Interviewer: What surface of the target does the binder cover?

Designer: A mostly helical patch on a MarR-family DNA-binding transcriptional regulator from Actinomycetes, where prolines, alanines and other nonpolar residues lie beside acidic ones. The structures and binding outcomes here are all computed, not measured.

Interviewer: The target sequence is MTDPDPLSLERQVCFALAVANRAVLSVYRPILAPMGLTHPQYLVMLALWEESPRSVKGIAEALQLDSPTLSPLLKRLEAQGLLTRGRAADDERRIDVELTAAGRDLREQALAVPPAVIEALGASLDELEDLHRVLTTVNAKALAAGALKESR

The starting minibinder, 79 residues long, is SRREYVQAYFGEQIGKLMRKLLREIKSGERSPEEALRMVDAMKSSAEQALASGVASEFFRIAISFISKLQRKMAALAAQ

The predicted pose of the binder on its target:
């Protein structure tokens, strides 16, 4: 009888998370594409539908993204006419992002996205609540250990 | 059931949207032609999503509700 390989167990968990992420994102792609959005762009829009105007720093914090990752997403969304960026009137160092009328109207199409994804996955609401609880716990433990603090 | 949930969801969301658009049209905030263009885009997006084969029953139900809204906006734009 041999001891369990701890690298094998840890790899299985990490691999399962990586595959689950790719699989779920593949479901979003055909749902978001007609709206002209990639999944990262959809997340930026979600942050702005929650609060607009919103600082670039605030969006980066909400999405746990760094500036080099967020900046190209904002540039593309601005080119699509969904948002504008500008320096805050009270602080020239802060860049604020504001939805255009087209960006606000796009929210109405986005109301179909969560239930369409749930339908495509075939998951029950209970299963998704359980998954969310587990993921939230993992995120909280990682933050307590010092992870993600550098994504400001 | 999932079908009943989806029907209730879109009934509620499309109803809210119709009331919002009617208020905006009455106030002059939005023309009937602008409202129709927005609803046309919603329908086109749902039709493209349906064509992909993902969540087909969901999008078929969604298109039914969006088409009702589209007809209402078209009637207003024709006045």

The first step pairs Tyr9Leu in binder helix 1 with Met38Arg in helix 2. Tyr9 touches target Pro115 and hydrogen-bonds to Leu111's backbone; Met38 lies against target Asp105 and Glu108. Is this a predicted upgrade for binding?

Designer: No, a large downgrade, with no reliable placement of the binder. Losing the tyrosine's contacts or crowding a charge into the interface could each be responsible.

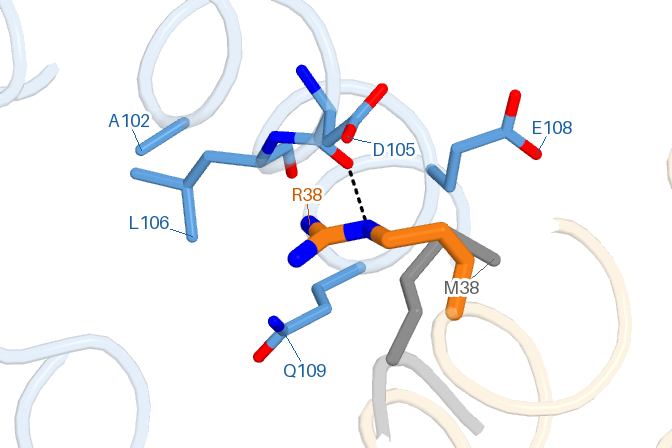
Met38Arg, with the old side chain gray, the new one orange, and target residues including Asp105 and Glu108 blue. Only one of the repeated predictions is pictured each time, with dashes for its possible hydrogen bonds; only those that persist from model to model count as bonds in the text.

Interviewer: Lys20Leu changes a helix 1 residue that grazes target Glu108, and Met38Trp replaces that same methionine. Say whether they raise predicted binding.

Designer: They don't; they lower it sharply, leaving the docking uncertain. Tryptophan may be too bulky, though neither swap is isolated.

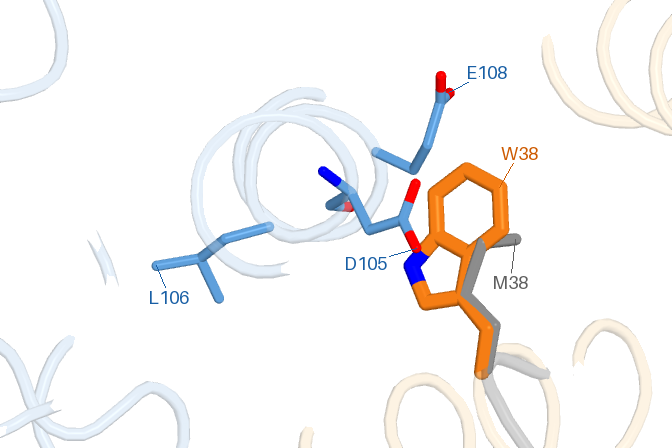
Met38Trp overlaid on the earlier pose, beside target Asp105, Leu106 and Glu108.

Interviewer: Leu17, in binder helix 1, rests against target Glu108. Will Leu17Asn let the binder engage more strongly?

Designer: No, far less strongly in the prediction, and no dependable complex emerges. Glutamate has a nonpolar stem, which leucine probably covers better than a small polar amide.

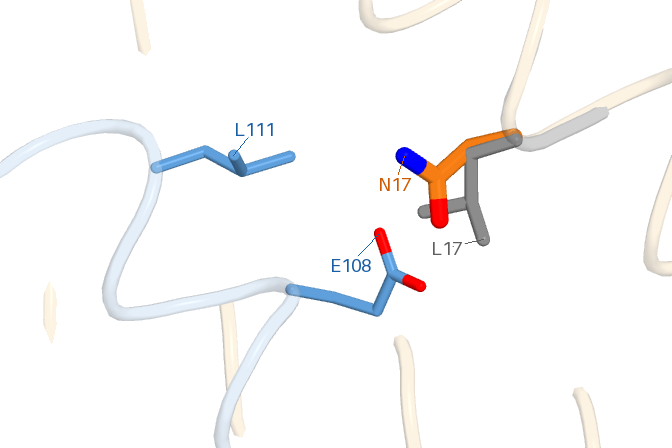
Leu17Asn overlaid on the earlier pose, beside target Glu108 and Leu111.

Interviewer: Does Leu17His, at that same contact, leave binding unchanged?

Designer: No, predicted binding drops steeply, again without a clear placement. Histidine is larger than asparagine, so leucine's shape and greasiness seem to matter beyond size.

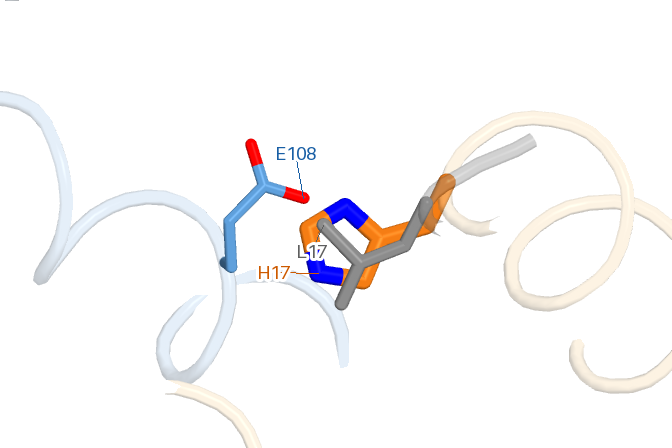
Leu17His beside target Glu108.

Interviewer: Binder loop residue Arg30 forms a salt bridge with target Asp105. Phe58, in helix 3, covers target Ala112, Pro115, Ala116 and Glu119. Would Arg30Tyr with Phe58Glu tighten or loosen the grip?

Designer: Loosen it greatly, the prediction says. New contacts can't be trusted, but removing a salt bridge and putting an acid near Glu119 could both hurt.

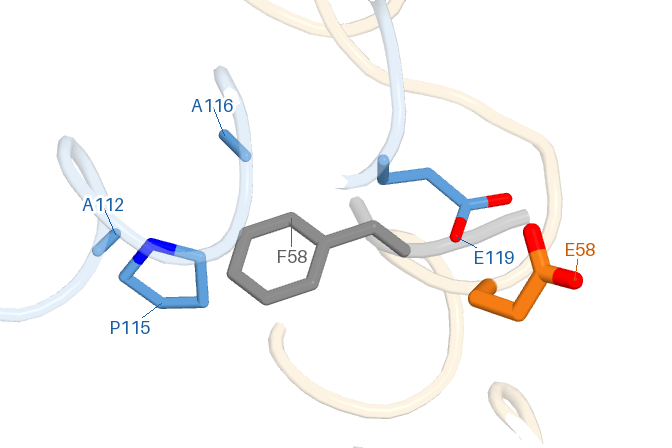
Phe58Glu overlaid on the earlier pose, beside target Ala112, Pro115, Ala116 and Glu119.

Interviewer: Arg2, in binder helix 1, makes a salt bridge with target Glu119. Is Arg2Phe an upgrade over the working design?

Designer: No, a predicted sideways move, so it isn't kept. The ring meets target Ile118 and Glu119, while binder Tyr5, Gln13 and Glu57 gain contacts with target Leu125, Leu111 and Glu119, respectively. These may offset the lost bridge.

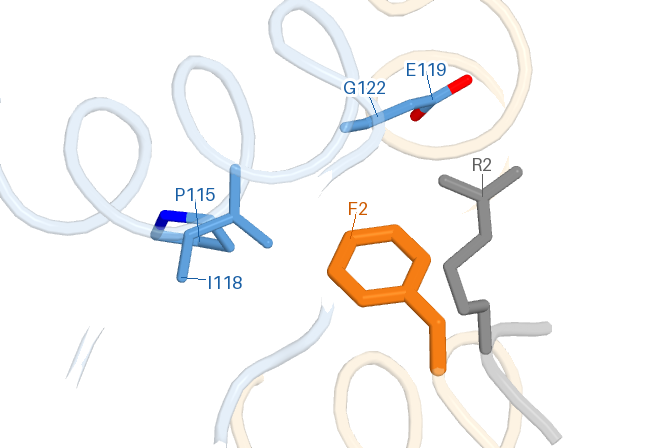
Arg2Phe near target Pro115, Ile118, Glu119 and Gly122.

Interviewer: Met38His alters the contact with target Asp105 and Glu108; Ala49Trp enlarges a helix 2 residue that skims target Pro30 and Pro34. Say whether they raise binding.

Designer: They don't; predicted binding falls a long way, and the arrangement is unresolved. Histidine's polarity or tryptophan's bulk might be the cause.

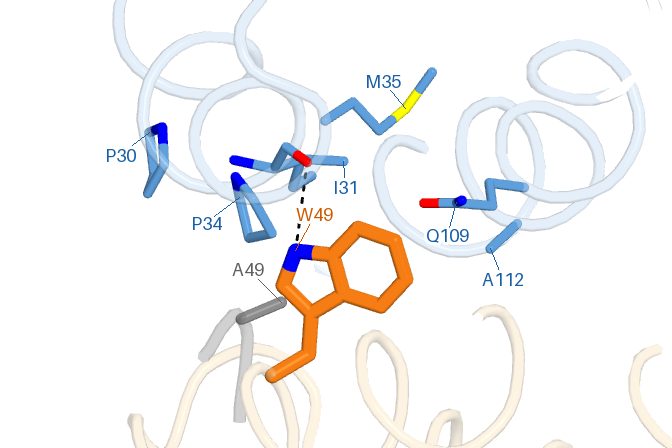
Ala49Trp among target residues including Pro30, Ile31 and Pro34.

Interviewer: Binder Tyr9 contacts target Leu111 and Pro115, and loop residue Val54 touches target Pro30 and Ile31. Will Tyr9Phe with Val54Leu engage the target more strongly?

Designer: No, about as strongly, as modelled, and neither is kept. Phe9 retains Pro115 but loses the hydrogen bond, while Leu54 shifts to target Val27 and Ala120. The hydroxyl looks dispensable, unless the leucine compensates.

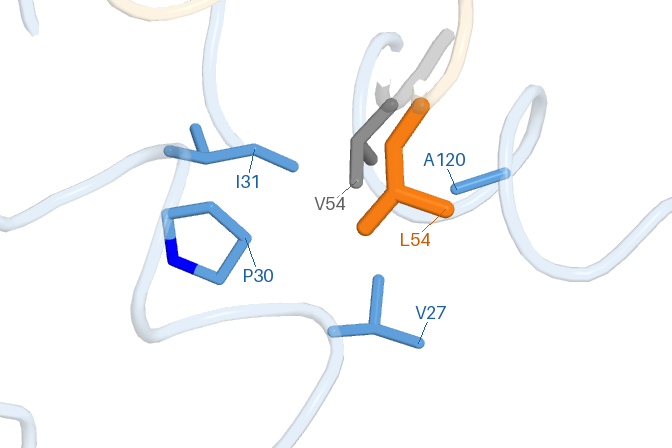
Val54Leu near target Val27, Pro30, Ile31 and Ala120.

Interviewer: Tyr9Leu with Leu17Tyr changes that tyrosine and the leucine against target Glu108. Is binding left unchanged?

Designer: No, computed binding goes far down, with no trustworthy pose. That fits a preference for leucine at 17, but losing the ring at 9 may contribute.

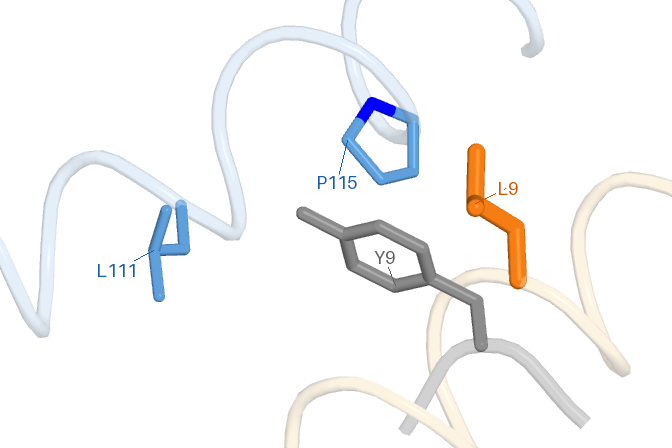
Tyr9Leu beside target Leu111 and Pro115.

Interviewer: Arg2His and Arg30Lys replace the arginines bridging to target Glu119 and Asp105. Would they tighten or loosen the grip?

Designer: Loosen it, by prediction. Lys30 keeps its salt bridge, His2 touches and hydrogen-bonds to Glu119, and binder Phe58 adds a backbone hydrogen bond there. Phenylalanine at 2 is tolerated, so lost charge alone is a poor explanation; either replacement may fit less well.

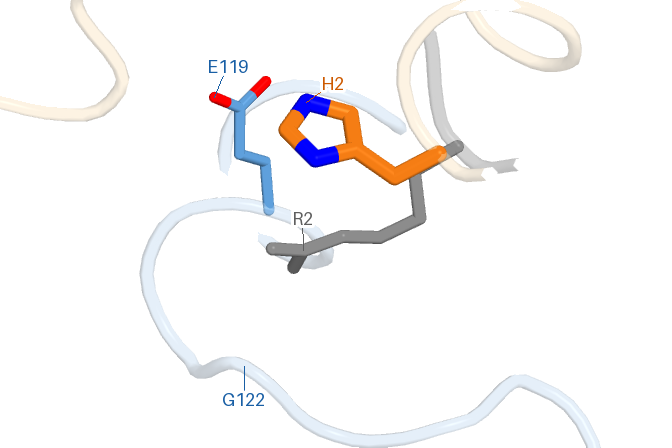
Arg2His near target Glu119 and Gly122.

Interviewer: Leu17Lys changes the contact with target Glu108, alongside Ala49Trp at the fringe of target Pro30 and Pro34. Is that an upgrade?

Designer: No, a large predicted downgrade, without a credible docking. A nearby acid doesn't guarantee that lysine helps, although the tryptophan could also be responsible.

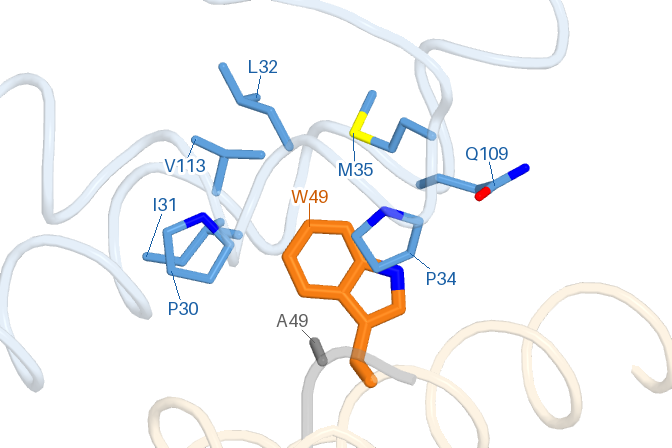
Ala49Trp among target residues including Pro30, Pro34 and Met35.

Interviewer: Ser56, at the start of binder helix 3, has no lasting target contact. Say whether Ser56Pro raises predicted binding.

Designer: It does, and it joins the working design. Proline makes no steady contact either, so contacts don't explain the gain. Its restricted backbone may stabilize the start of the helix.

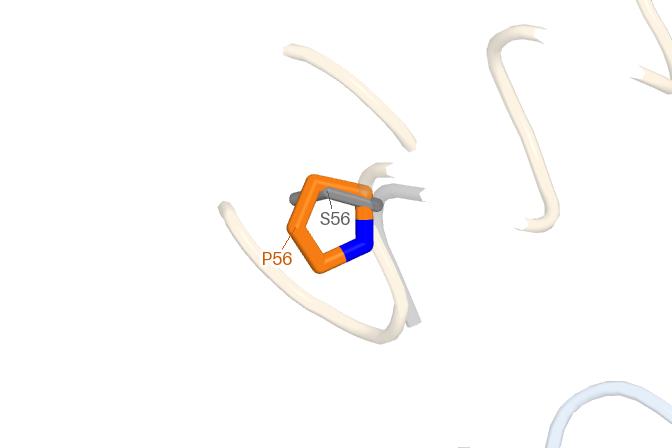
Ser56Pro, with no target residue close enough to draw.

Interviewer: Next door, binder loop residue Ala55 sits against target Glu119 and Ala120. Will Ala55Gly make the binder engage more strongly?

Designer: No, much less strongly, as computed. Glycine only brushes Glu119, and binder Ser45 loses its packing and hydrogen bond with target Pro34. The methyl group probably helps seat the loop, and glycine may add unwanted flexibility.

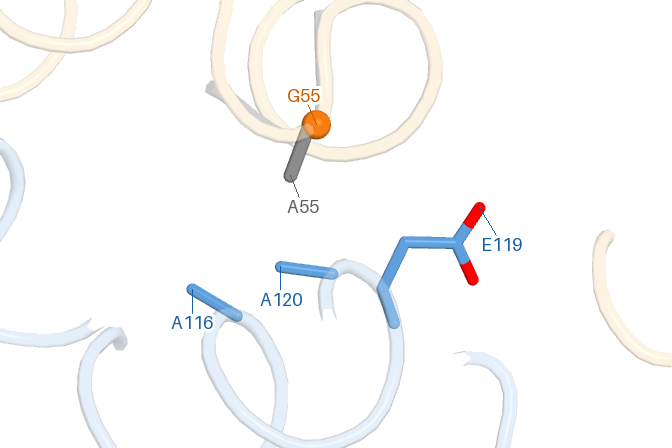
Ala55Gly near target Ala116, Glu119 and Ala120.

Interviewer: Binder Met38 meets target Asp105 and Glu108, and Phe59 in helix 3 meets target Ile31 and Ala116. Does Met38Leu with Phe59Tyr leave binding unchanged?

Designer: No, predicted binding goes up, and both swaps carry forward. Leu38 keeps the methionine's partners, while Tyr59 keeps Ala116 but leaves Ile31. Binder Ser45 loses its hydrogen bond to target Pro34. Leucine may offer similar coverage with less flexibility, but neither swap can take the credit alone.

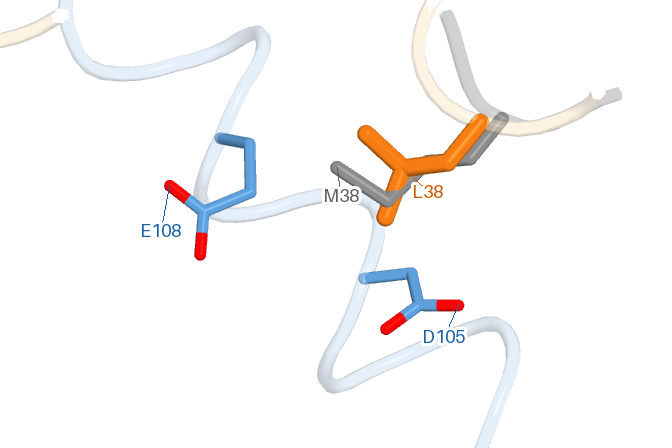
Met38Leu beside target Asp105 and Glu108.

Interviewer: Phe58Ala removes the ring covering target Ala112, Pro115, Ala116 and Glu119. Would it tighten or loosen the grip?

Designer: Tighten it, in the prediction, so it enters the working design. Ala58 touches Pro115, and its backbone hydrogen-bonds to Glu119. Binder Val6 and Phe10 now reach Pro115 too, and Gln13 reaches target Leu111. Removing the ring plausibly lets helix 1 settle closer.

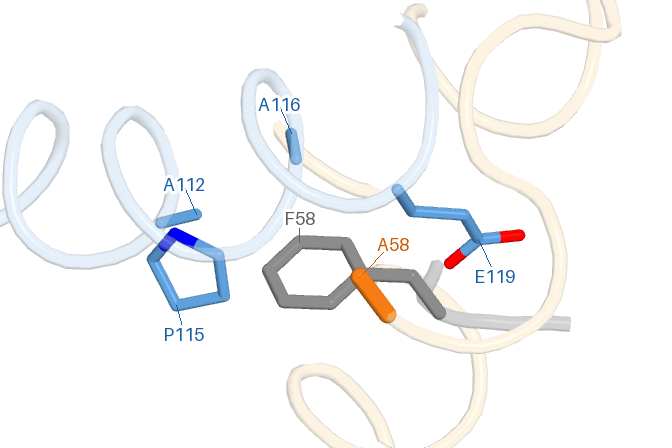
Phe58Ala near target Ala112, Pro115, Ala116 and Glu119.

Interviewer: Is Ala58Lys, replacing that alanine against target Pro115 and Glu119, an upgrade?

Designer: No, a predicted downgrade. Lysine adds a salt bridge to Glu119 and contact with target Ala116, but binder Val6 leaves Pro115 and Tyr9 loses its packing against target Leu111. A long side chain here seems to cost helix 1 more than it gains locally.

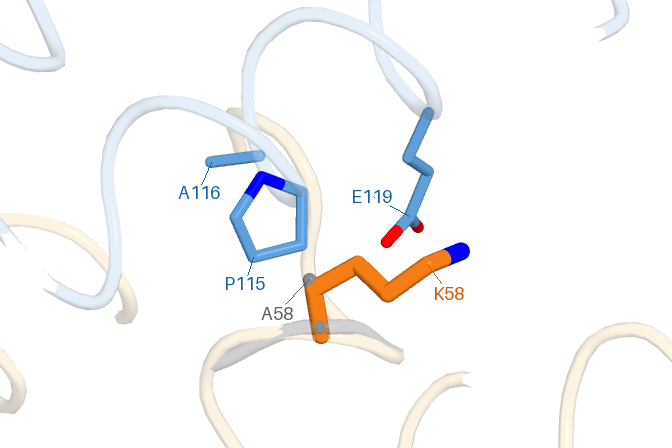
Ala58Lys beside target Pro115, Ala116 and Glu119.

Interviewer: Binder Lys20 hardly reaches target Glu108, while Leu38 lies against it and Asp105. Say whether Lys20Arg with Leu38Phe raises binding.

Designer: It doesn't; it lowers modelled binding. Arg20 gains a salt bridge to Glu108 and Phe38 keeps the same partners, so the contacts don't explain the loss. The ring may fit less comfortably than leucine.

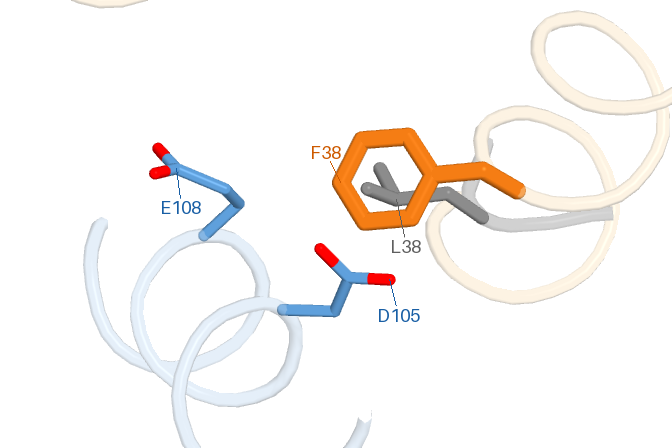
Leu38Phe beside target Asp105 and Glu108.

Interviewer: Ser45, in binder helix 2, touches and hydrogen-bonds to target Gln109. Will Ser45Tyr let the binder engage more strongly?

Designer: No, about as strongly by prediction, so serine stays. Tyrosine spreads over target Pro34, Met35 and Gln109 and hydrogen-bonds to Ile31's backbone instead. The new contacts may merely replace what is given up.

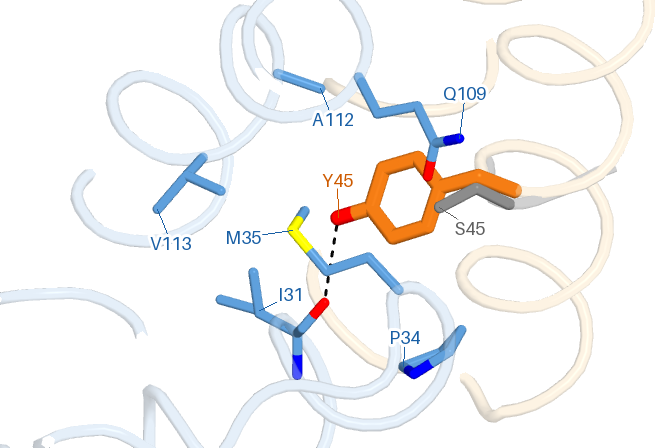
Ser45Tyr among target residues including Ile31, Pro34, Met35 and Gln109.

Interviewer: Ser45Thr changes that same serine, and Glu57Lys replaces a helix 3 acid that sits near target Glu119's like charge and hydrogen-bonds to it through the backbone. Do they leave binding unchanged?

Designer: Yes, essentially unchanged as predicted, and neither is kept. Thr45 retains the Gln109 bond and adds target Pro34; Lys57 keeps the backbone bond and leans on Glu119. Perhaps water already screens the repulsion between the acids.

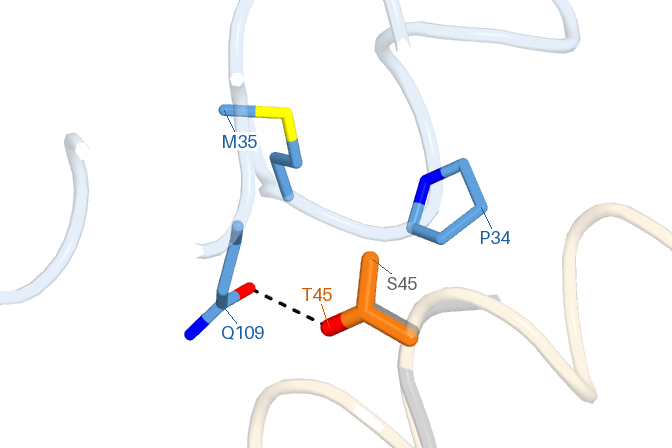
Ser45Thr near target Pro34, Met35 and Gln109.

Interviewer: Which design ranks best overall?

Designer: The one carrying Met38Leu, Ser56Pro, Phe58Ala and Phe59Tyr. Its predicted binding is far better than the start's, and its interface is modelled with confidence.

Its sequence is SRREYVQAYFGEQIGKLMRKLLREIKSGERSPEEALRLVDAMKSSAEQALASGVAPEAYRIAISFISKLQRKMAALAAQ

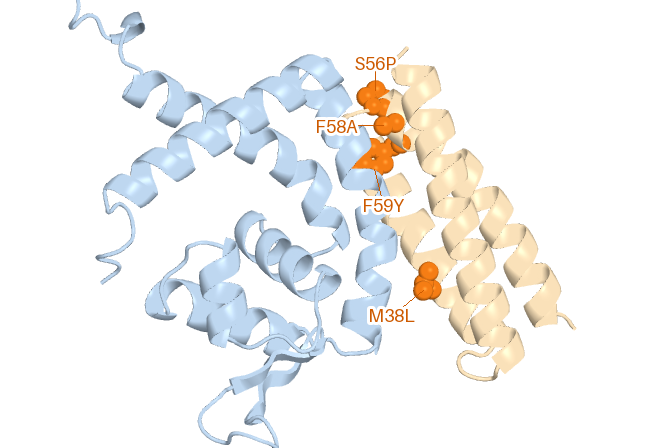
The whole final complex, with the target pale blue, the binder pale orange and side chains that differ from the start as orange spheres.

Interviewer: So what does this target want from a binder?

Designer: The predictions favor nonpolar coverage, even beside acids. Binder Leu17, Leu38 and Met42 cover the patch formed by target Asp105, Glu108 and Gln109, flanked by Arg30's salt bridge and Ser45's hydrogen bond. Binder Val6, Phe10, Gln13 and an aromatic ring at 9 gather around target Leu111, Ala112 and Pro115.

Around the start of binder helix 3, they favor alanine at 55, proline at 56 and a small residue at 58. Tyrosine at 59 is supported only together with leucine at 38. Positions 2, 45, 54 and 57 tolerate some changes without clear gain.

They argue against polar replacements at 17, glycine at 55 and long side chains at 58. Charged or aromatic residues at 38 also look risky, though that evidence comes only from paired swaps. On this surface, an added salt bridge appears to be a poor trade when it costs packing elsewhere.